# Fitting a minibinder to a bacterial phosphatase

A proline sits in a loop near the start of the target's chain, with a phenylalanine and a leucine just before it and a valine and a pair of serines just after. Its rigid ring offers a small nonpolar surface to build around. The target is a bacterial DSP-PTPase phosphatase fused to an NAD+ kinase domain-containing protein, and our sequence may cover just one domain.

Target sequence: MSSLAQIEAFLPVSSTITTSGQPTTEQFADIASAGYNLIINLATPASSNWNPEESAIVENLGMEYIGIPIDWENPTLSDFDELATKLDENPERKIWVHCAKNMRVSAMMYLYHRLRKGYTEISARRYLEQIWQPNQIWQNFIDATIELYEE

Starting minibinder, 77 residues: NEEEEEEKKLKELKEMVKKILKEMAESKEEYKEAVKIIEEWFDDDTFQETLLAYSEKNGPEKVKNVLEIFLDQLLNQ

This is the structural model for those sequences.
């Protein structure tokens, strides 16, 4: 079985961007070996699978690390804008975006695809639906963000 | 051997992408232009390894879903 196949909630979302839940230390080596060179982590230390050594592990493997911690109970437009900006600034890079279980990531990537990449609602939602049905907090955040962008 | 099995699987996946593309493209010209980009995807080692890993873990319907989304991005950009 492929090393990448074992990563929690692994989901490719474009030819260059892949998403997941929290990789293990050994799995970051597999991500690097596959040719990814930028890790974006949306988790916070509140996650039970948080790894405080992750940035050092990622950088020792030759990858760039960017943390954009998103509070599970309070995602913000600023969180989305920060992620979207990093993705837009790196359009041809091989990027791996993760959080604890891919829930925060899938919601943010749904917004990114719909609001920055021109995906239809149906197409963008297909990624999100593979991971979860957003709870009330995240659905309210999604709806509010779309309303601000599309007005 | 494993290398031959992976090459066979990649060929199968590329044919699946082209089949889906044929259903989604609105003209022969759009189809031909998209095929050039798909060939570039399949020449990329990172893309190959990622797609193979996904197809190993997931059944053909989930793989098709991911590929349809990739193609939707390609055709609507």
């Amino acid at each position: 079985m492929s090393s990448l196949a074992q990563i929690e909630a692994f989901l490719p979302v474009s030819s260059t961007i892949t998403t997941s839940g929290q990789p293990t230390t050994e799995q970051f080596a597999d991500i690097a070996s596959a040719g990814y060179n930028l890790i974006i982590n949306l988790a916070t230390p509140a996650s039970s699978n948080w790894n405080p050594e992750e940035s050092a592990i990622v950088e020792n493997l030759g990858m760039e690390y960017i943390g954009i911690p998103i509070d599970w109970e309070n995602p913000t437009l600023s969180d989305f804008d920060e992620l979207a900006t990093k993705l837009d600034e790196n359009p041809e890079r091989k990027i791996w975006v993760h959080c604890a279980k891919n829930m925060r990531v899938s919601a943010m990537m749904y917004l990114y695809h719909r609001l920055r990449k021109g995906y239809t609602e149906i197409s963008a939602r297909r990624y999100l639906e593979q991971i979860w049905q957003p709870n009330q907090i995240w659905q309210n955040f999604i709806d509010a963000t779309i309303e601000l962008y599309e007005e | 051997n494993e290398e031959e099995e992976e090459e066979k699987k990649l060929k199968e996946l590329k044919e699946m992408v082209k089949k889906i593309l044929k259903e989604m493209a609105e003209s022969k010209e759009e189809y031909k232009e998209a095929v050039k980009i798909i060939e570039e995807w399949f020449d990329d080692d990172t893309f190959q390894e990622t797609l193979l890993a996904y197809s190993e873990k997931n059944g053909p319907e989930k793989v098709k879903n991911v590929l349809e989304i990739f193609l939707d991005q390609l055709l609507n950009q």

Every structure and effect on binding here comes from computation, not from experiment.

Our proline is the target's Pro12. The binder's third helix lies across it and reaches the target's Phe10, Ala34 and Tyr36. The fourth helix meets the same loop, along with the target's Tyr119, Arg126 and Tyr127. Each variant is made from the best design so far, which we will call the baseline.

## The binder's tail and the Ser15 contact

We begin with Q77G. The binder's terminal glutamine only grazes the target's Lys117, Gly118 and Tyr119. Applied to the baseline, the replacement is predicted to be binding-neutral. Glycine keeps a faint contact with Lys117, which suggests that the side chain contributes little in this setting. We keep Gln77.

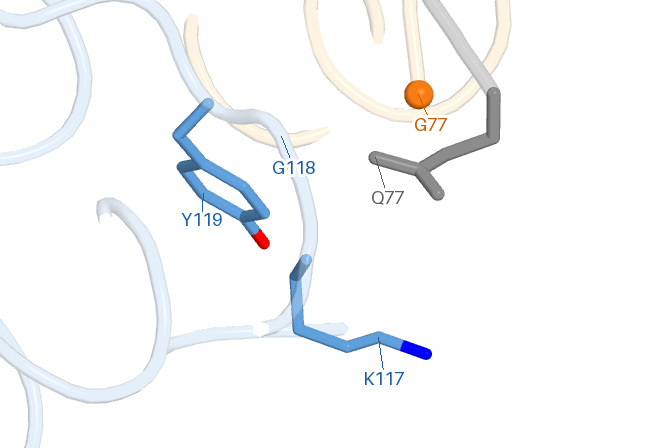
Q77G beside the target's Lys117, Gly118 and Tyr119, with the old side chain gray, the new residue orange and target residues blue. These views use one predicted model apiece and draw its polar contacts as dashes; a bond that most other predictions lack is treated as absent in the text.

Now take F47Y, in the third helix, where the binder's Phe47 rests against the target's Ser15. Predicted binding goes down sharply. Tyrosine still rests on Ser15, so the contacts do not explain the drop. Perhaps its hydroxyl lacks room or a hydrogen-bond partner.

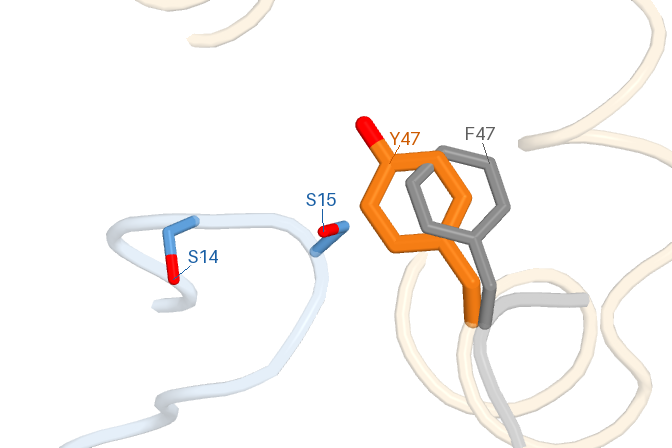
F47Y with the target's Ser14 and Ser15.

The next variant combines W41T, T46Q, E49R and F70T. The binder's Trp41 lies on the target's Ser15, and its Phe70 covers Pro12, Val13 and Ser14. Its Thr46 hydrogen-bonds to the backbone of the target's Ala34 and nestles against Ala34, Tyr36 and Lys94, while its Glu49 also leans on Ala34. With these replacements, computed binding suffers badly, and no reliable bound arrangement emerges. Stripping two aromatic side chains from the interface is a plausible cause, though we cannot single out any replacement.

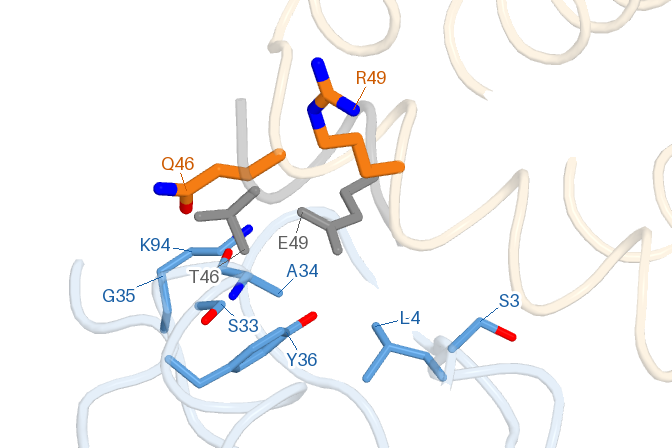
T46Q and E49R near the target's Leu4, Ala34, Tyr36 and Lys94.

## The flanks at Tyr119 and Ala34

Q73M changes a fourth-helix glutamine that both touches and hydrogen-bonds to the target's Tyr119. Given this replacement, the variant is expected to roughly equal the baseline in binding. Methionine gives up the hydrogen bond but lies against the target's Ser14 and Tyr119, so added packing may offset the loss. Gln73 stays.

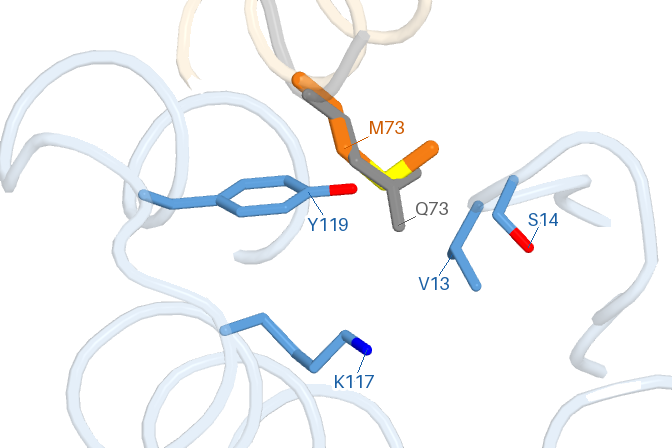
Q73M among the target's Val13, Ser14, Lys117 and Tyr119.

On the other flank, E49W replaces the glutamate that leans on the target's Ala34. Modelled binding is far worse than that of the baseline. Tryptophan loses Ala34 and merely brushes the target's Leu4. Elsewhere, the binder's Ile69 and Asp72 gain contacts with the target's Tyr119, but its Ala53 leaves Leu4, and its Lys57 and Gln73 lose hydrogen bonds. The large ring seems to shift the binder without finding a seat of its own.

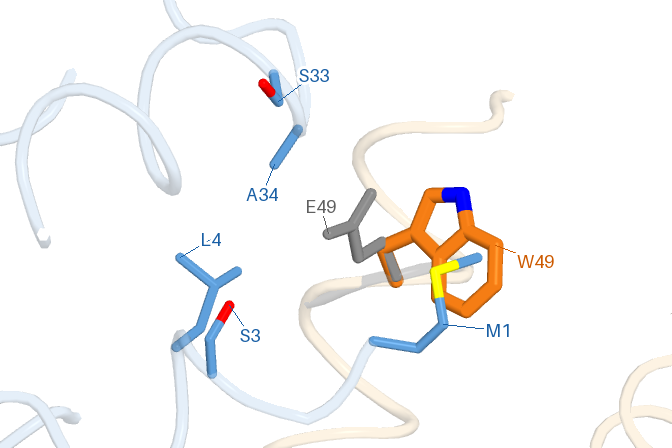
E49W near the target's Leu4, Ser33 and Ala34.

## Along the Pro12 loop

V66L lengthens a fourth-helix valine that scarcely reaches the target's Leu11, Pro12 and Gln130. Applied to the baseline, it is predicted to favor binding. Leucine settles onto Pro12, and its extra reach probably closes a nonpolar gap. Hydrogen bonds rearrange too: the binder's Asp72 finds the target's Thr120, its Gln73 switches from the target's Tyr119 to the Val13 backbone, and its Lys57 and Asn65 lose bonds to the target's Ile7 and Arg126. We carry Leu66 forward in a new baseline.

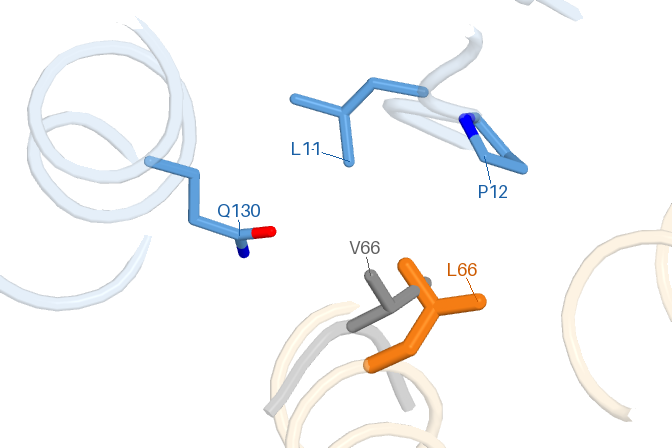
V66L with the target's Leu11, Pro12 and Gln130.

With F47P we return to the phenylalanine on the target's Ser15. Predicted binding goes down steeply, and the binder can no longer be placed with confidence. Proline removes the aromatic ring and lacks the backbone amide hydrogen that helices use, so both packing and local shape may be disturbed.

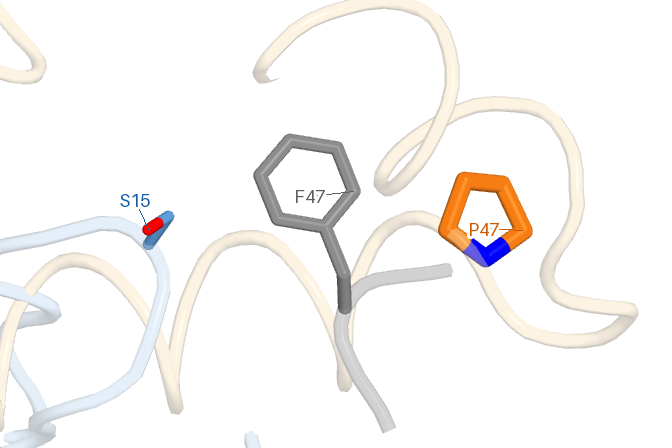
F47P laid onto the earlier design's pose, beside the target's Ser15.

A53L enlarges an alanine tucked against the target's Leu4, Ala5 and Phe10. Here computed binding suffers greatly. Of those partners, leucine keeps only Phe10. Some packing appears elsewhere, but the binder's Glu56, Asp72 and Gln73 lose hydrogen bonds. The likely reading is that a methyl group fits this spot, while leucine pushes the helix out of position.

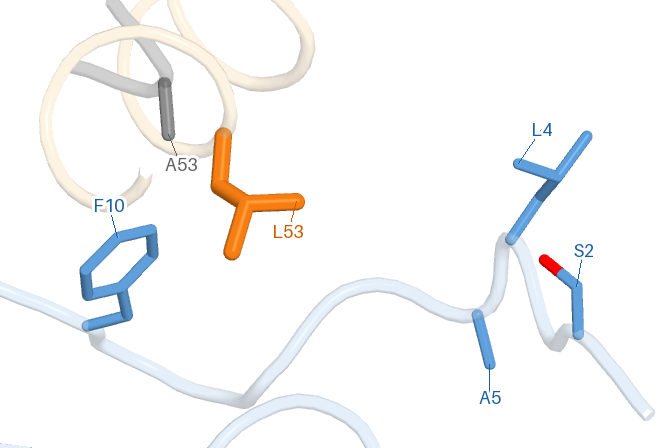
A53L against the target's Leu4, Ala5 and Phe10.

## The polar rim

Q73F replaces a glutamine that now touches the target's Ser14 and Tyr119 and hydrogen-bonds to its Tyr127 and Val13 backbone. The variant is expected to bind about as well as the baseline. Phenylalanine lies against the target's Lys117 and Tyr119, apparently another even trade of hydrogen bonding for packing. We keep the glutamine.

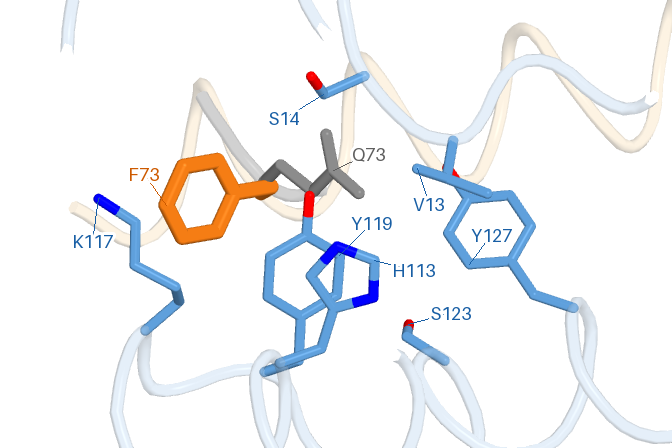
Q73F among the target's Val13, Ser14, Lys117, Tyr119 and Tyr127.

D44N removes the charge from a binder loop aspartate that forms a salt bridge with the target's Lys94. Predicted binding is on par with that of the baseline. Asparagine hydrogen-bonds to the same lysine, and the binder's Thr46 picks up the target's Gly35. A neutral polar partner seems sufficient, though Asp44 remains in the baseline.

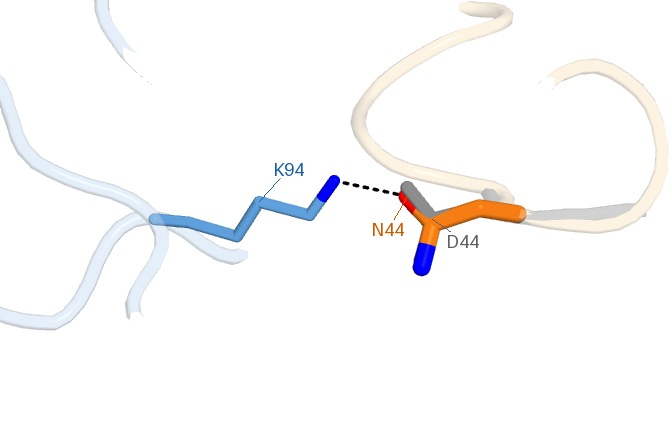
D44N beside the target's Lys94.

K57A trims a third-helix lysine that rests on the target's Ala5. Applied to the baseline, it is computed to be binding-neutral. Alanine still reaches Ala5, although the binder's Asp72 loses its bond to the target's Thr120. The long charged chain appears dispensable, but with no gain we retain it.

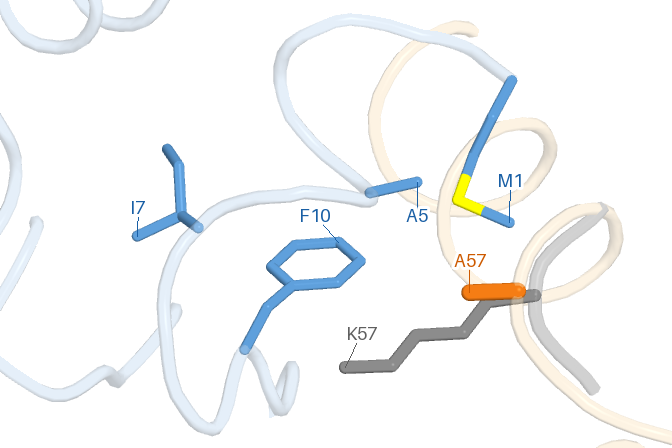
K57A near the target's Ala5, Ile7 and Phe10.

N65Q extends an asparagine that now only skims the target's Arg126. Modelled binding stays put. Glutamine makes the same glancing contact, so extra length alone seems to buy nothing, and Asn65 remains.

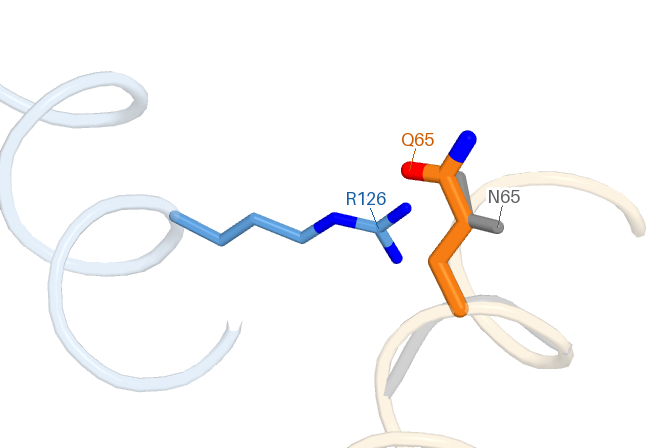
N65Q beside the target's Arg126.

## Across the helical face

Consider F47L, N65S, L66E and Q73N together. On the target, the old phenylalanine meets Ser15, the asparagine skims Arg126, the leucine covers Pro12, and the glutamine reaches Val13, Ser14, Tyr119 and Tyr127. With this set, predicted binding suffers severely, and there is no dependable complex to inspect. A charge beside Pro12 and the loss of the ring at binder position 47 are both reasonable suspects, but their effects cannot be separated.

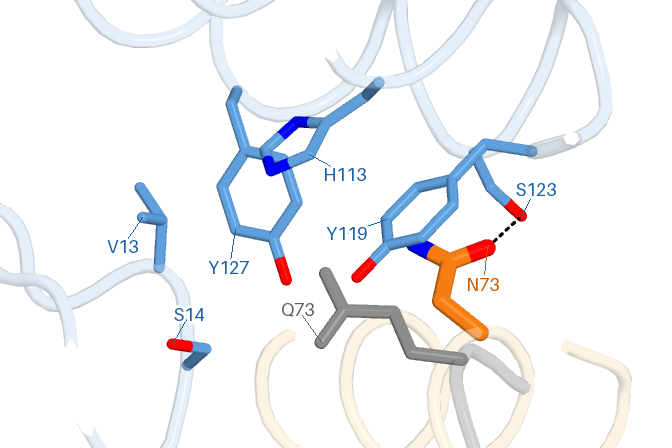
Q73N among the target's Val13, Ser14, Tyr119 and Tyr127.

Another variant joins F47M, E49V, Q73R and N76W. The binder's Phe47 and Glu49 sit on the target's Ser15 and Ala34, its Gln73 has the partners we just saw, and its Asn76 grazes the target's Thr120. Given these replacements, the variant is expected to fall short of the baseline in binding.

Methionine keeps Ser15, valine hardly reaches Ala34, and tryptophan lies on Thr120. Arginine hydrogen-bonds to the target's His113 and Val13 backbone. Meanwhile the binder's Phe70 slips off the target's Pro12 and Val13, and its Asp72 loses the bond to Thr120. Looser packing may outweigh the new contacts, though no replacement is tested alone.

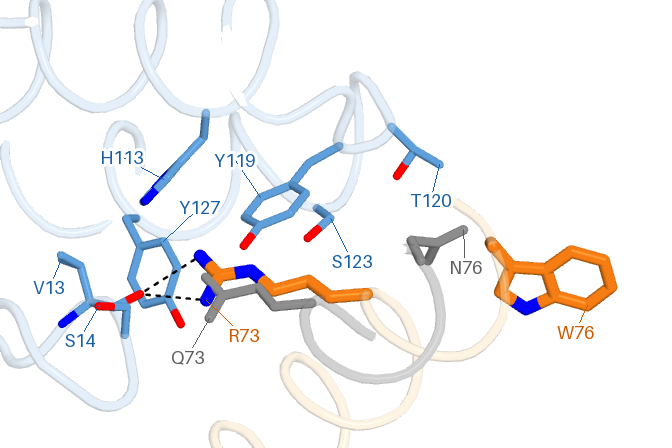
Q73R and N76W with the target's Val13, His113, Tyr119, Thr120 and Tyr127.

Now combine F42M, E49I, E68D and N76Q. In the baseline, the binder's Phe42 and Glu68 have no lasting contact with the target, while its Glu49 leans on the target's Ala34 and its Asn76 grazes Thr120. Predicted binding after these replacements is better than that of the baseline.

Isoleucine rests on Ala34, a nonpolar match for a methyl group. Aspartate forms a salt bridge with the target's Arg126, which also regains its hydrogen bond with the binder's Asn65. Glutamine lies against the target's Tyr119 and hydrogen-bonds to its Ser123 and Thr120 backbone, while methionine stays off the interface. There are losses too, including the contact between the binder's Phe70 and the target's Pro12. The new interactions plausibly outweigh them, but the credit belongs to the group, and all four replacements enter the baseline.

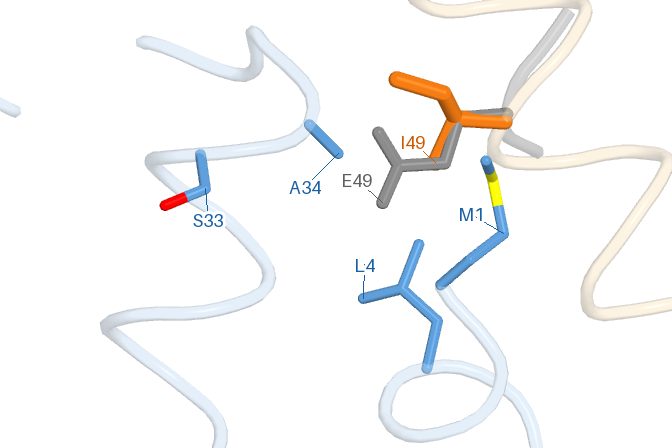
E49I near the target's Leu4, Ser33 and Ala34.

Next come W41F, I49Q, N65D and D68E. The binder's Trp41 and Ile49 touch the target's Ser15 and Ala34, and its Asn65 and Asp68 both engage the target's Arg126. Applied to the baseline, this set is predicted to disfavor binding. Phenylalanine, glutamine and glutamate keep their predecessors' partners, but the new Asp65 only brushes Arg126, and the binder's Asp72 loses its hydrogen bond to the target's Ser123. A weaker polar network may be responsible, as may the smaller nonpolar surface at binder positions 41 and 49.

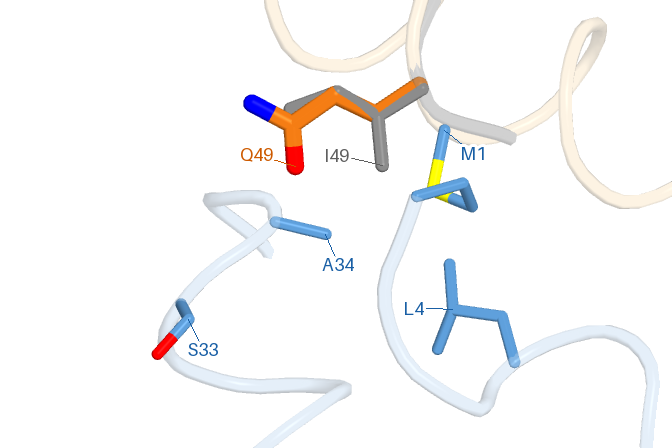
I49Q near the target's Leu4, Ser33 and Ala34.

We turn to D44S, K57R, I69V and Q76M. On the target, the old aspartate pairs with Lys94, the lysine touches Ala5, the isoleucine lies across Arg126 and Tyr127, and the glutamine engages Tyr119, Thr120 and Ser123. Computed binding goes down a long way, leaving no trustworthy bound geometry. Methionine cannot reproduce glutamine's hydrogen bonding and valine has less reach than isoleucine, but either explanation is conjecture.

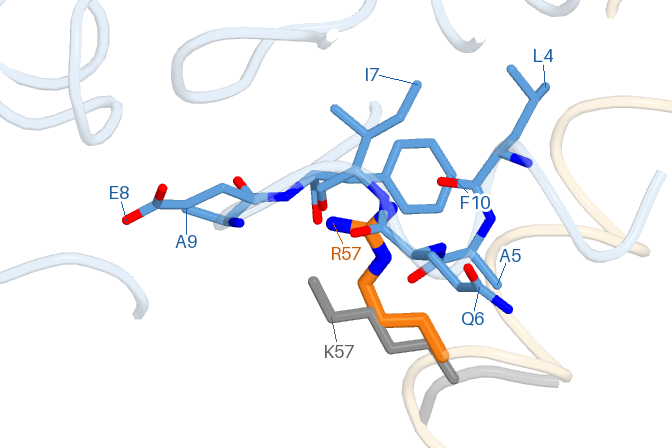
K57R laid onto the earlier design's pose, near the target's Ala5, Ile7 and Phe10.

Take I49V, L66A, Q73W and Q76Y. The binder's Ile49 and Leu66 cover the target's Ala34 and Pro12. Both glutamines touch the target's Tyr119, the first hydrogen-bonding to its Tyr127 and the second to its Thr120 and Ser123. With this combination, predicted binding suffers heavily.

Valine scarcely reaches Ala34, alanine loses Pro12, and tyrosine makes only glancing contacts. Tryptophan spreads over the target's Val13, Tyr119, Ser123 and Tyr127. The binder's Asp72 gains a salt bridge to the target's Arg126, while its Gln77 loses a hydrogen bond to Tyr119. Added aromatic bulk apparently cannot make up for the packing and hydrogen bonds given away.

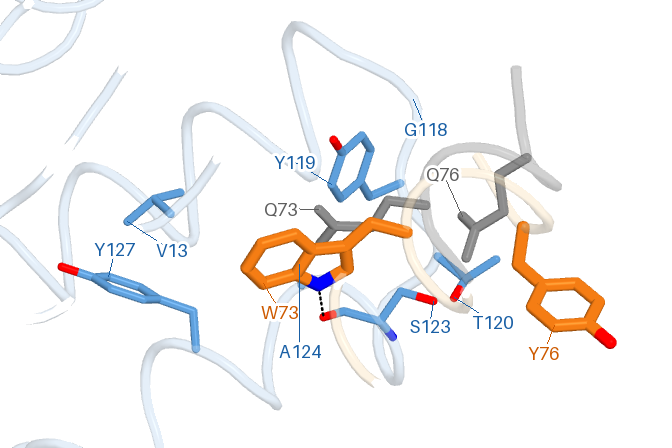
Q73W and Q76Y among the target's Val13, Tyr119, Thr120, Ser123 and Tyr127.

## The whole interface

The best design overall carries F42M, E49I, V66L, E68D and N76Q. It is predicted to bind better than the starting design, and its interface is modelled with confidence.

Final sequence: NEEEEEEKKLKELKEMVKKILKEMAESKEEYKEAVKIIEEWMDDDTFQITLLAYSEKNGPEKVKNLLDIFLDQLLQQ

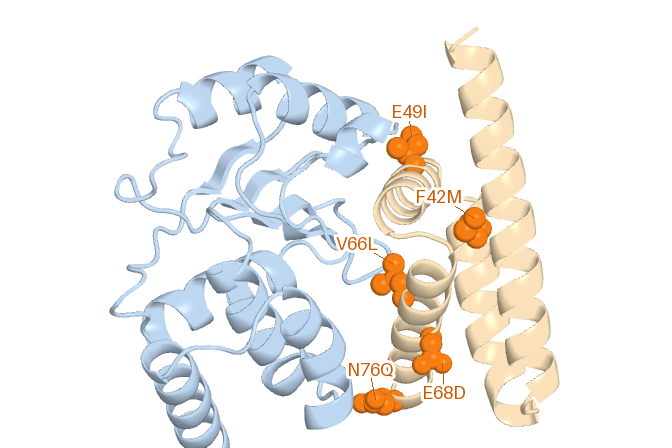
The whole final complex, with the target pale blue, the binder pale orange and the side chains that differ from the start as orange spheres.

So what does this target want? Along its Pro12 loop, the predictions favor closely fitted nonpolar side chains on the binder: leucine at 66 to reach the proline, phenylalanine at 47 against Ser15, and a small alanine at 53 beside Phe10. Single replacements support each of these. The binder's Trp41, Thr46, Thr50, Tyr54, Ile69 and Phe70 also line the interface, though none is tested alone.

Toward the edges, the predictions favor a binder with isoleucine at 49 on the target's Ala34, asparagine at 65 and aspartate at 68 facing its Arg126, and glutamine at 76 bonding to its Thr120 and Ser123. That evidence comes mostly from combinations. Binder positions 44, 57, 65, 73 and 77 tolerate the single replacements tried. The predictions argue against tyrosine or proline at 47, tryptophan at 49 and leucine at 53 and, less directly, against a small or charged residue at 66.